A nanobody against a Moraxellaceae methyltransferase

The binder covers a surface made of a short, highly charged loop and the helices beside it, with a few nonpolar side chains among the acidic and basic ones. This surface belongs to the methylated-DNA--protein-cysteine methyltransferase of a Moraxellaceae bacterium, and the binder is a nanobody of 118 residues. All structures and outcomes here are computed predictions, plausible but untested by experiment.

Target sequence: MGEKQQAILMALNAIPEGHVTSYGEVARRAGLPGYARMVCRVLRDLPDRSTTPWWRVIRADGRFGMDEDCVAGREQRQRLRAEGVNMSASKVTGPWWQA

Starting nanobody: EVQLVESGGGLVQPGGSLRLSCAASGYTISTSRMGWYRQAPGKGREFVAAISSDGFTIYADSVKGRFTISRDNSKNTVYLQMNSLRAEDTAVYYCAAARYVSFDYDYWGQGTQVTVSS

This is the structural model for those sequences.
């Protein structure tokens, strides 16, 4: 609920600039292993005024998770490129957020 | 009631410039993603440009370097500066607004015609 959502937001806000992480890793860092779906929901419901770096979350296999045809997916790719994240057209190669 | 009203369209020669405006009422643009789309006859609606509430801008490849989206929060208005116009830019241009990152746009204007013709 509110506590789980807040823990996820805290983990999301901790992702360093120029790095990416997975939905599952956000959940693990929030103390909620197995809650990757809830991370998706929290990201889906972010208002645009939020400072949470939603674009830094991708799939564990390196794929973006959002279609380039949608505006959010286009924005994700452009924000990651502006931060210097290494990517091809279909995948991010790194750097990944590590402990 | 939310209204987005586009203006500034018209007829212009190739290589010319136009500045489109989108005035919002009943809606605060400073906390929203604002965007421009266009639709040529017989075609689907095409993304042109967007600006997020933090000022990050994105552009379709076809307009990058020629078009600039901007926003004046004090006038509750978003702009599209269009330079080096070409015949393929001919379309009805629509302003759009979204409250959430993951959603498509919630509100749309009625559009303004841009015609690039020699």
């Amino acid at each position: 609920m509110g506590e789980k959502q807040q823990a996820i937001l805290m983990a999301l806000n901790a992702i360093p600039e120029g790095h990416v992480t997975s939905y599952g890793e956000v959940a693990r860092r929030a103390g909620l292993p197995g809650y990757a779906r809830m991370v998706c929901r929290v990201l889906r419901d972010l208002p645009d005024r939020s400072t949470t770096p939603w674009w830094r979350v991708i799939r564990a296999d390196g794929r973006f998770g959002m279609d380039e045809d949608c505006v959010a997916g286009r924005e994700q790719r452009q924000r990651l490129r502006a931060e210097g994240v290494n990517m091809s057209a279909s995948k991010v190669t790194g750097p990944w957020w590590q402990a | 009631e939310v209204q987005l009203v586009e203006s500034g369209g018209g007829l212009v020669q190739p290589g010319g410039s136009l500045r489109l405006s989108c005035a919002a009422s009943g809606y605060t643009i400073s906390t929203s993603r604002m965007g421009w789309y266009r639709q040529a006859p017989g075609k689907g609606r095409e993304f042109v440009a967007a600006i997020s509430s933090d000022g990050f801008t994105i552009y379709a490849d076809s307009v990058k370097g020629r078009f600039t989206i901007s926003r004046d929060n004090s006038k509750n208005t978003v702009y599209l500066q269009m330079n080096s116009l070409r015949a393929e830019d001919t379309a009805v241009y629509y302003c759009a607004a979204a409250r959430y990152v993951s959603f498509d746009y919630d509100y749309w204007g009625q559009g303004t015609q841009v015609t690039v013709s020699s």

Numbering runs sequentially along each chain and follows no antibody scheme. At the start, the binder's CDR3 lies along target residues Arg44 to Asp48, CDR1 meets Asp48, Arg49 and Glu75, and CDR2 reaches from Asp48 to the helix bearing Val71, Glu75, Gln78 and Arg79. Each trial alters the reference, meaning the best design so far, and is compared with it.

The first trial puts isoleucine in place of the binder's Ser53 and valine in place of Phe56. The binder is predicted to be far looser than the reference, and no reliable complex emerges. Ser53 ordinarily hydrogen-bonds to the target's Asp48, while Phe56 lies against Glu75, Gln78 and Arg79. Isoleucine has no hydroxyl to offer and valine covers less surface, but this pairing cannot separate their effects.

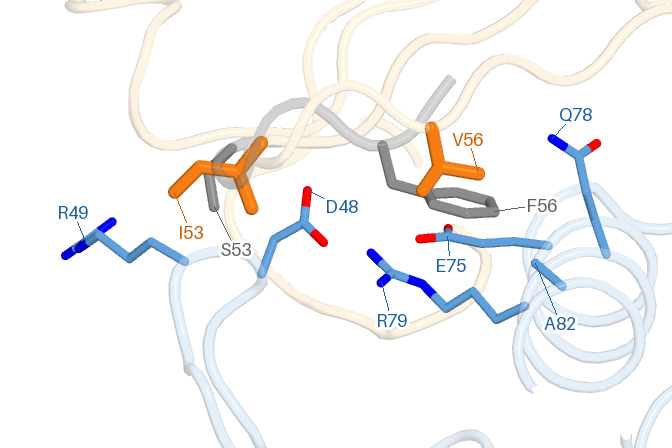
Isoleucine in place of Ser53 and valine in place of Phe56 near target Asp48, Glu75, Gln78 and Arg79, with old side chains gray, new ones orange and target residues blue. The close-ups each come from a single predicted structure, whose polar contacts are dashed; a bond that most other predictions lack is treated as absent in the text.

With threonine in place of Ile58 and glycine in place of Ser102, the binder is expected to hold the target more avidly than the reference. Position 58 gives up the target's Val71 and Glu75, keeps Gln78 and picks up Arg74. Ser102 bonds to the backbone of target Arg44, and Gly102 replaces this with a backbone-to-backbone hydrogen bond, perhaps by letting CDR3 settle closer. Neither change can be credited alone, and both enter the reference.

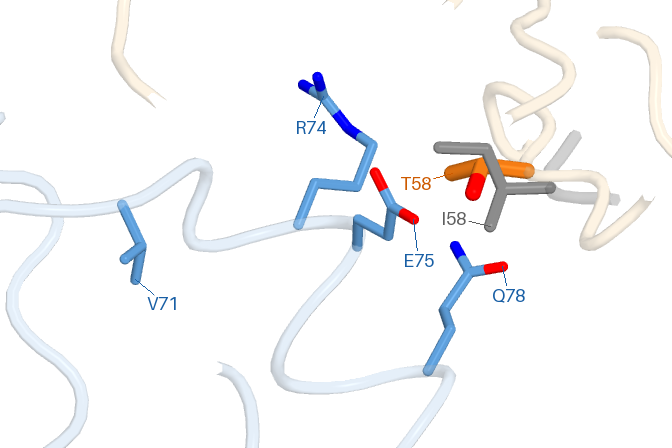
Threonine in place of Ile58, with target Val71, Arg74, Glu75 and Gln78.

Modelled with leucine in place of Gly102, the nanobody appears to be a weaker binder. Leucine reaches the target's Leu43, Trp54 and Met66, but the backbone bond to Arg44 goes, as does a hydrogen bond from binder Ser53 to Asp48. The added nonpolar contact apparently fails to repay the disturbance, and glycine stays.

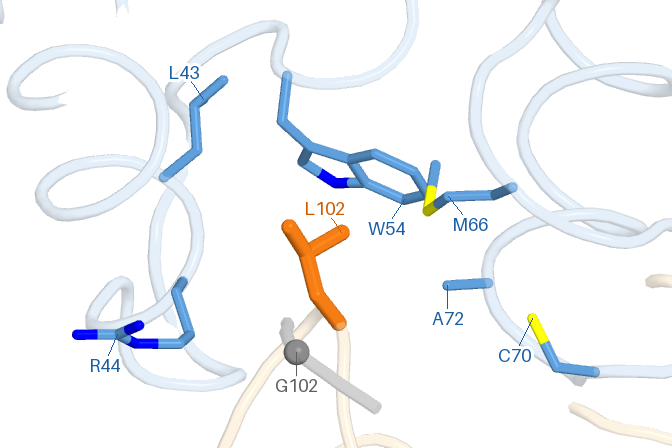
Leucine in place of Gly102, with target Leu43, Arg44, Trp54 and Met66.

With tyrosine in place of Arg33, predicted affinity comes out far behind the reference, and the binder finds no dependable placement. In the reference, this CDR1 arginine forms a salt bridge with the target's Asp48 and a backbone hydrogen bond to the same residue. A neutral ring cannot balance that acidic group, which probably explains the loss.

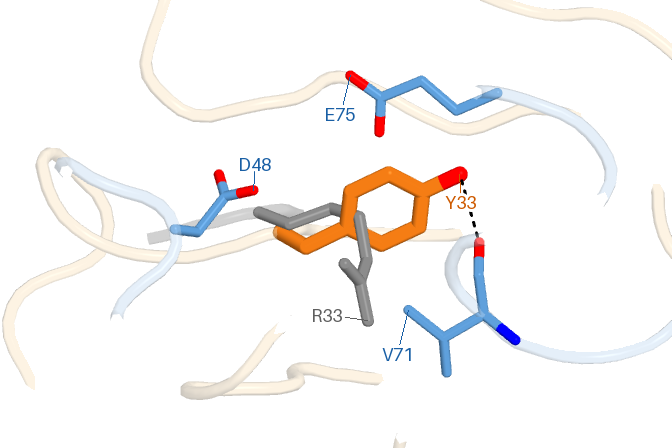
Tyrosine in place of Arg33, with target Asp48, Val71 and Glu75.

Tyrosine in place of Phe56 gives a binder predicted to be looser than the reference. The ring still rests on the target's Glu75, Gln78 and Arg79 and adds a hydrogen bond to Gln78. Elsewhere, binder Thr58 loses its packing against Gln78, Ser53 against Asp48 and Val101 against Leu46. Accommodating the hydroxyl may cost more than its bond returns.

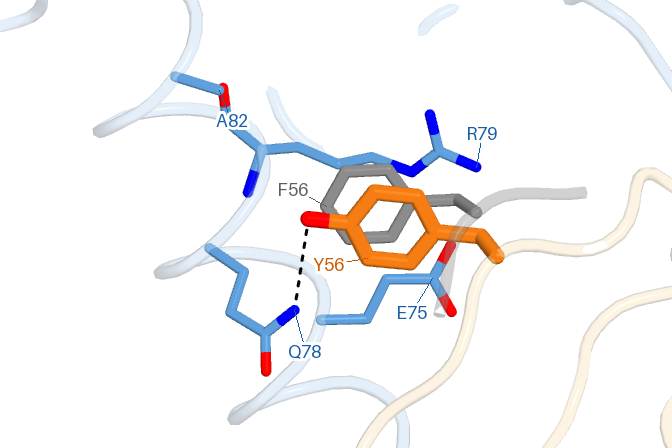
Tyrosine in place of Phe56, with target Glu75, Gln78, Arg79 and Ala82.

With tryptophan in place of Phe56, the binder is expected to hold the target about as avidly as the reference. The larger ring covers the same Glu75, Gln78 and Arg79, while the binder's Asp54 comes near the like-charged target Glu75. There seems to be room for a bigger ring but no reward for it, so phenylalanine stays.

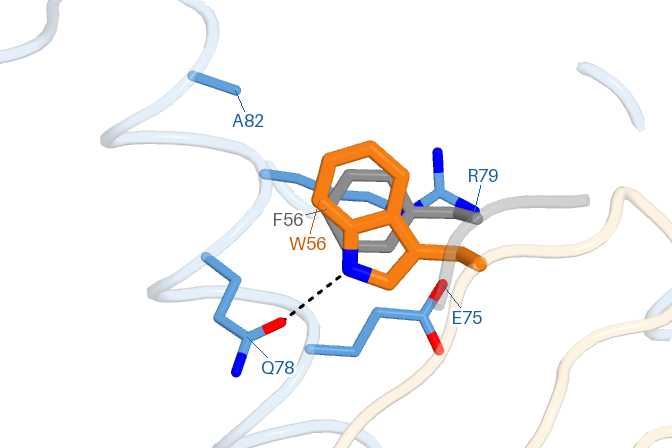
Tryptophan in place of Phe56, with target Glu75, Gln78, Arg79 and Ala82.

The variant with leucine in place of Val101 looks like a weaker binder in the modelled complex. Valine, in CDR3, bonds backbone to backbone with the target's Leu46 and nestles against Leu46, Trp54 and Val71. Leucine keeps the bond but packs only against Trp54. This nonpolar patch seems to suit valine's compact shape better than a longer side chain.

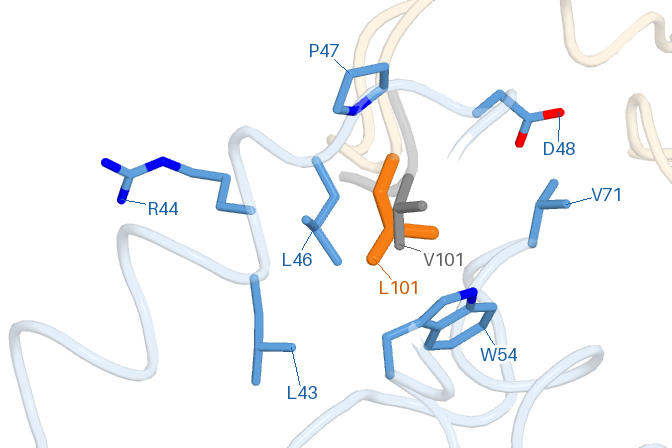
Leucine in place of Val101, with target Leu46, Trp54 and Val71.

With valine in place of Phe56 and tryptophan in place of Phe103, computed affinity comes out about even with the reference. Valine keeps the target's Gln78 and Arg79 but lets go of Glu75. Tryptophan stays against Arg44 and trades contact with Asp69 for a hydrogen bond to Asp45. A loss and a gain may cancel, or both may be neutral, and neither change is kept. Since valine is tolerated here, Ile53 becomes the likelier cause of the first trial's result.

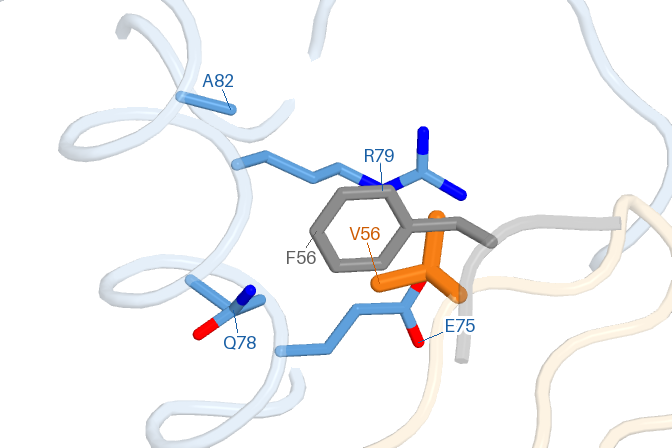
Valine in place of Phe56, with target Glu75, Gln78, Arg79 and Ala82.

Arginine in place of Phe56 leaves the binder far looser by prediction, with no credible bound arrangement. Phenylalanine lies across the target's Glu75, Gln78 and Arg79. Although arginine could in principle pair with Glu75, it would also bring a positive charge up against Arg79, and that repulsion may dominate.

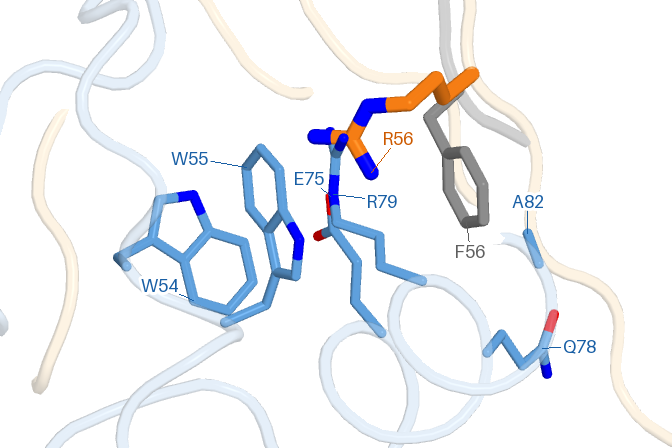
Arginine in place of Phe56, laid onto the earlier design's pose, with target Glu75, Gln78, Arg79 and Ala82.

With aspartate in place of Tyr100, the binder is expected to engage the target far less avidly, and its position becomes uncertain. Tyr100 normally leans on the target's Asp45 and Leu46. Aspartate removes that broad ring and brings negative charge toward a loop already carrying Asp45 and Asp48, and either effect could be responsible.

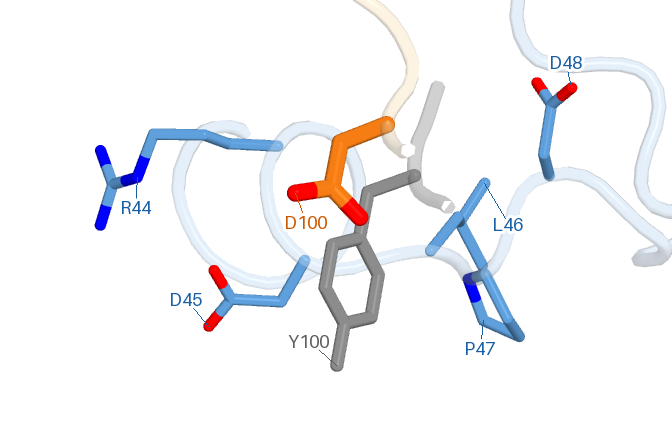
Aspartate in place of Tyr100, with target residues Arg44 through Asp48.

Modelled with arginine in place of Ala98, the nanobody seems a much weaker binder. The alanine, at the start of CDR3, only grazes the target's Asp48, and arginine only grazes Glu75. These contacts do not explain so large a drop, though the long side chain might disturb the shape of CDR3.

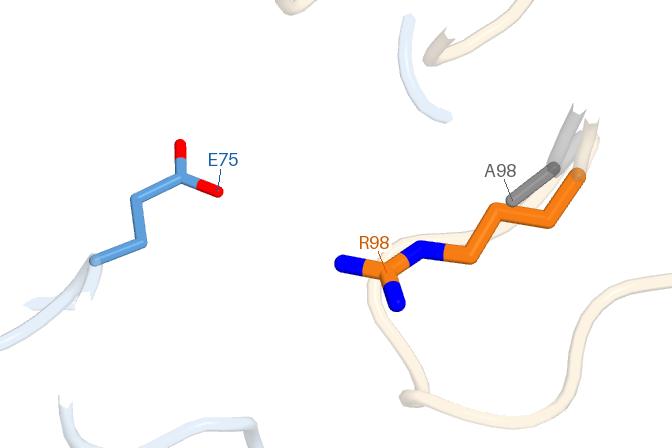
Arginine in place of Ala98, with target Glu75.

With tyrosine in place of both Phe56 and Arg99, predicted affinity falls far behind the reference, and no trustworthy complex forms. Phe56 ordinarily covers the target's Glu75, Gln78 and Arg79, and Arg99 bonds backbone to backbone with Asp48. Tyr56 alone is less damaging, which suggests that Tyr99 adds to the harm, perhaps by removing positive charge near the acidic loop.

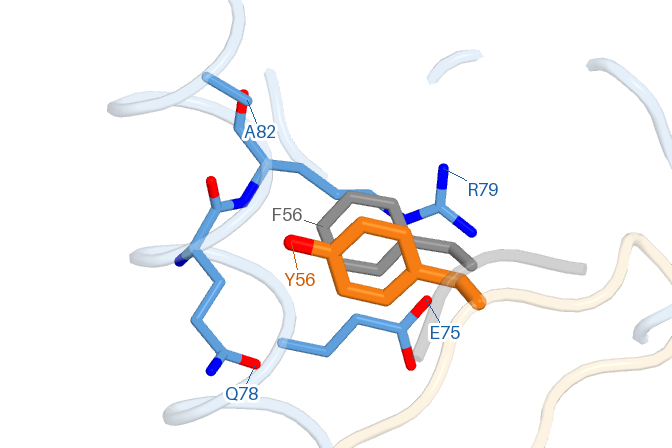
Tyrosine in place of Phe56, with target Glu75, Gln78, Arg79 and Ala82.

Histidine in place of Phe103 gives a binder predicted to be tighter than the reference. Phenylalanine rests on the target's Arg44 and Asp69, whereas histidine hydrogen-bonds to Asp45, and binder Phe56 also gains contact with Ala82. A small polar ring plausibly suits this charged edge better than a purely nonpolar one. His103 joins Thr58 and Gly102 in the reference.

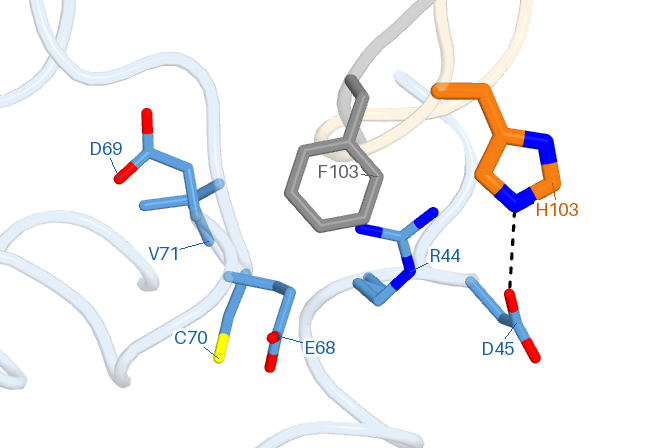
Histidine in place of Phe103, with target Arg44, Asp45 and Asp69.

With alanine in place of Ser52, the binder is expected to hold on about as avidly as the reference. The CDR2 serine hydrogen-bonds to the target's Arg79, while alanine merely brushes Asp48, Glu75 and Arg79. That bond appears to contribute little, and with nothing gained the serine stays.

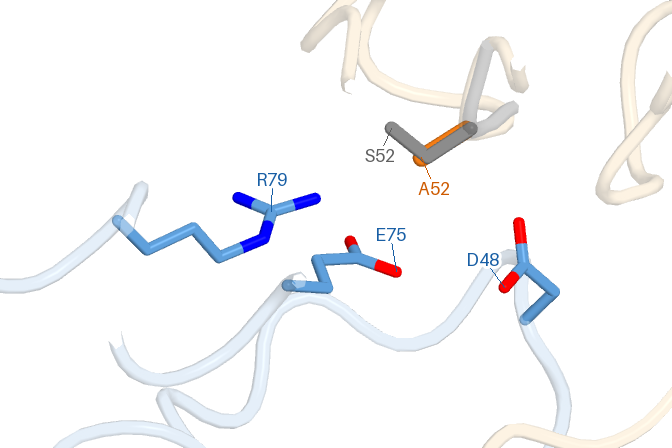
Alanine in place of Ser52, with target Asp48, Glu75 and Arg79.

The variant with tyrosine in place of Arg33 and tryptophan in place of Phe56 models as a much weaker binder. Tyr33 touches the target's Asp48, Val71 and Ala72 and hydrogen-bonds to Glu75, but the salt bridge and backbone bond to Asp48 are gone. Trp56 loses Ala82 and adds a hydrogen bond to Gln78. Given how each change fares alone in the earlier reference, the missing arginine is the probable cause.

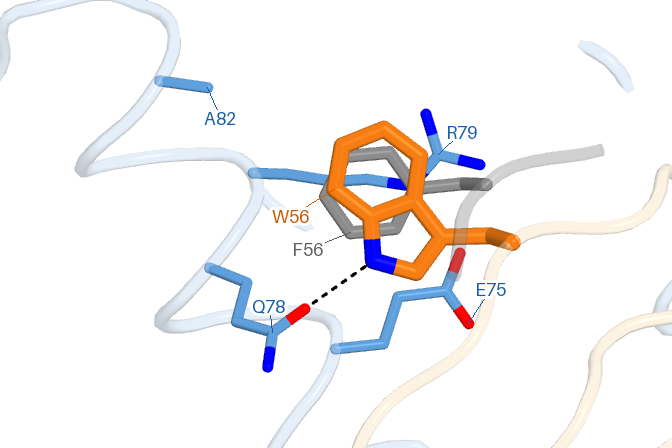
Tryptophan in place of Phe56, with target Glu75, Gln78, Arg79 and Ala82.

With lysine in place of Ser53, computed affinity comes out far behind the reference, and the binder has no convincing placement. Serine fits closely against the target's Asp48, bonding to its side chain and to the backbone of Asp48 and Arg49. Lysine's charge might seem apt for an aspartate, but, as with isoleucine, the side chain is probably too large for this spot.

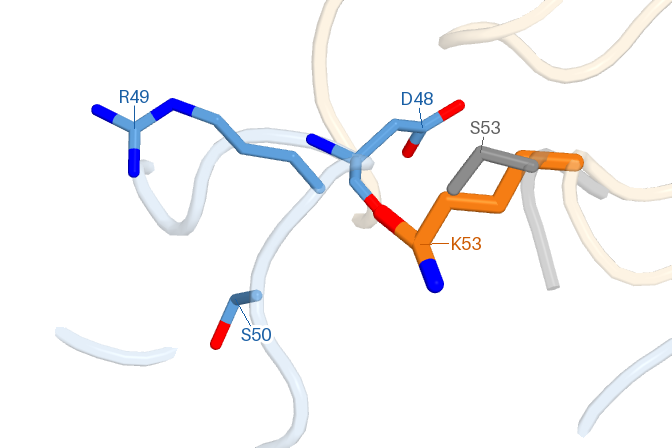
Lysine in place of Ser53, with target Asp48, Arg49 and Ser50.

Asparagine in place of Thr58, together with tyrosine in place of Val101, makes a binder predicted to be far looser. Threonine packs against the target's Gln78, whereas asparagine only skims that helix. Tyr101 keeps the backbone bond and the contacts with Leu46 and Trp54 but, like leucine, loses Val71. Either change could be responsible, and neither is kept.

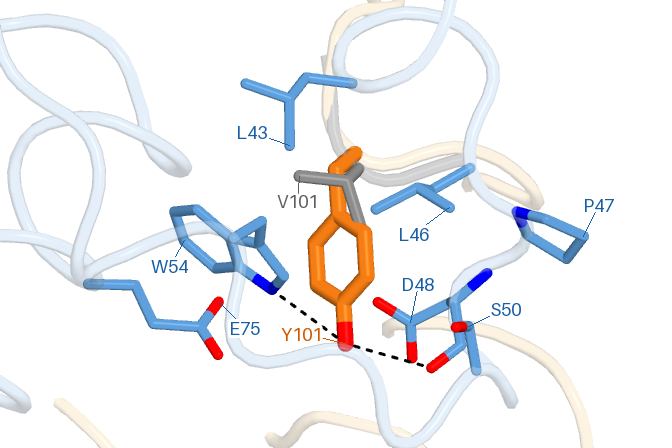
Tyrosine in place of Val101, with target Leu46, Asp48 and Trp54.

With isoleucine in place of Thr58, the binder is expected to hold the target more avidly than the reference. Isoleucine extends the contact from the target's Gln78 to Arg74 and Glu75, probably covering their nonpolar stems better. Binder Arg33 and Tyr105 also reach Val71, although Ser53 loses its bonds to the backbone of Asp48 and Arg49. The change is kept. It restores the starting residue, which suggests that the second trial's gain comes from Gly102.

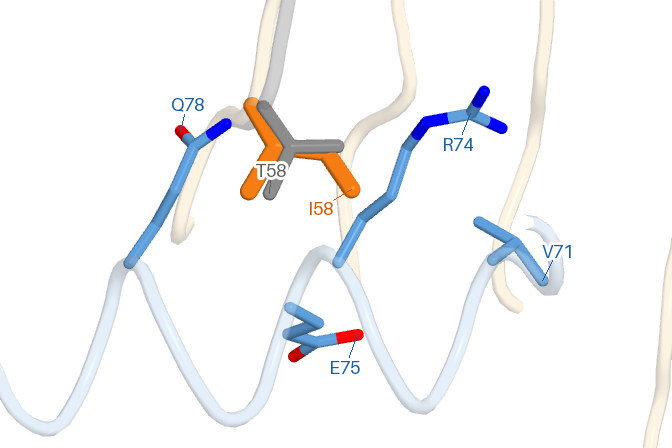
Isoleucine in place of Thr58, with target Val71, Arg74, Glu75 and Gln78.

This design is the best overall. It differs from the start only by Gly102 and His103, and it is predicted to bind far better, with a confidently modelled interface.

Final nanobody: EVQLVESGGGLVQPGGSLRLSCAASGYTISTSRMGWYRQAPGKGREFVAAISSDGFTIYADSVKGRFTISRDNSKNTVYLQMNSLRAEDTAVYYCAAARYVGHDYDYWGQGTQVTVSS

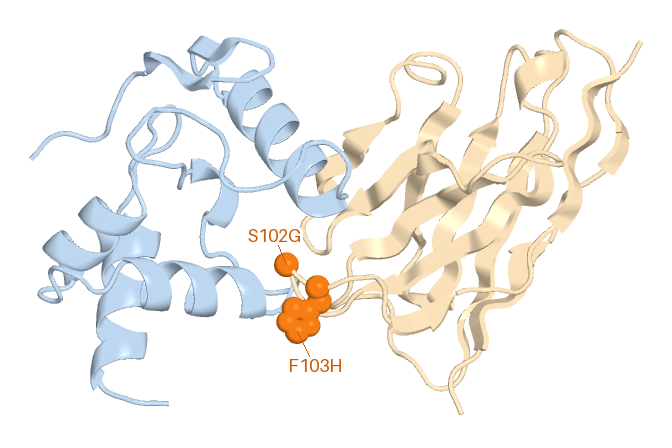
The whole final complex, with the target pale blue, the binder pale orange and the side chains that differ from the start as orange spheres.

The predictions favor a binder that closely surrounds the target's Asp48, with arginine at position 33 for the salt bridge, a small serine at 53 for hydrogen bonding, and Arg99 retained for its backbone bond and possibly its charge. Along CDR3 they favor a small residue at 98, a ring at 100 over Asp45 and Leu46, compact valine at 101 against Leu46 and Trp54, glycine at 102 beside the Arg44 backbone, and histidine at 103 to bond with Asp45. On the helix from Arg74 to Arg79 they favor nonpolar cover from Phe56 and Ile58, with tryptophan tolerated at 56 and the hydroxyl at 52 dispensable.

They disfavor larger side chains at 53, 98, 101 and 102, loss of the positive charge at 33, an acid at 100, and arginine or tyrosine at 56. On this surface, a new contact generally seems a poor trade if it costs the binder its close fit to the loop from Arg44 to Asp48.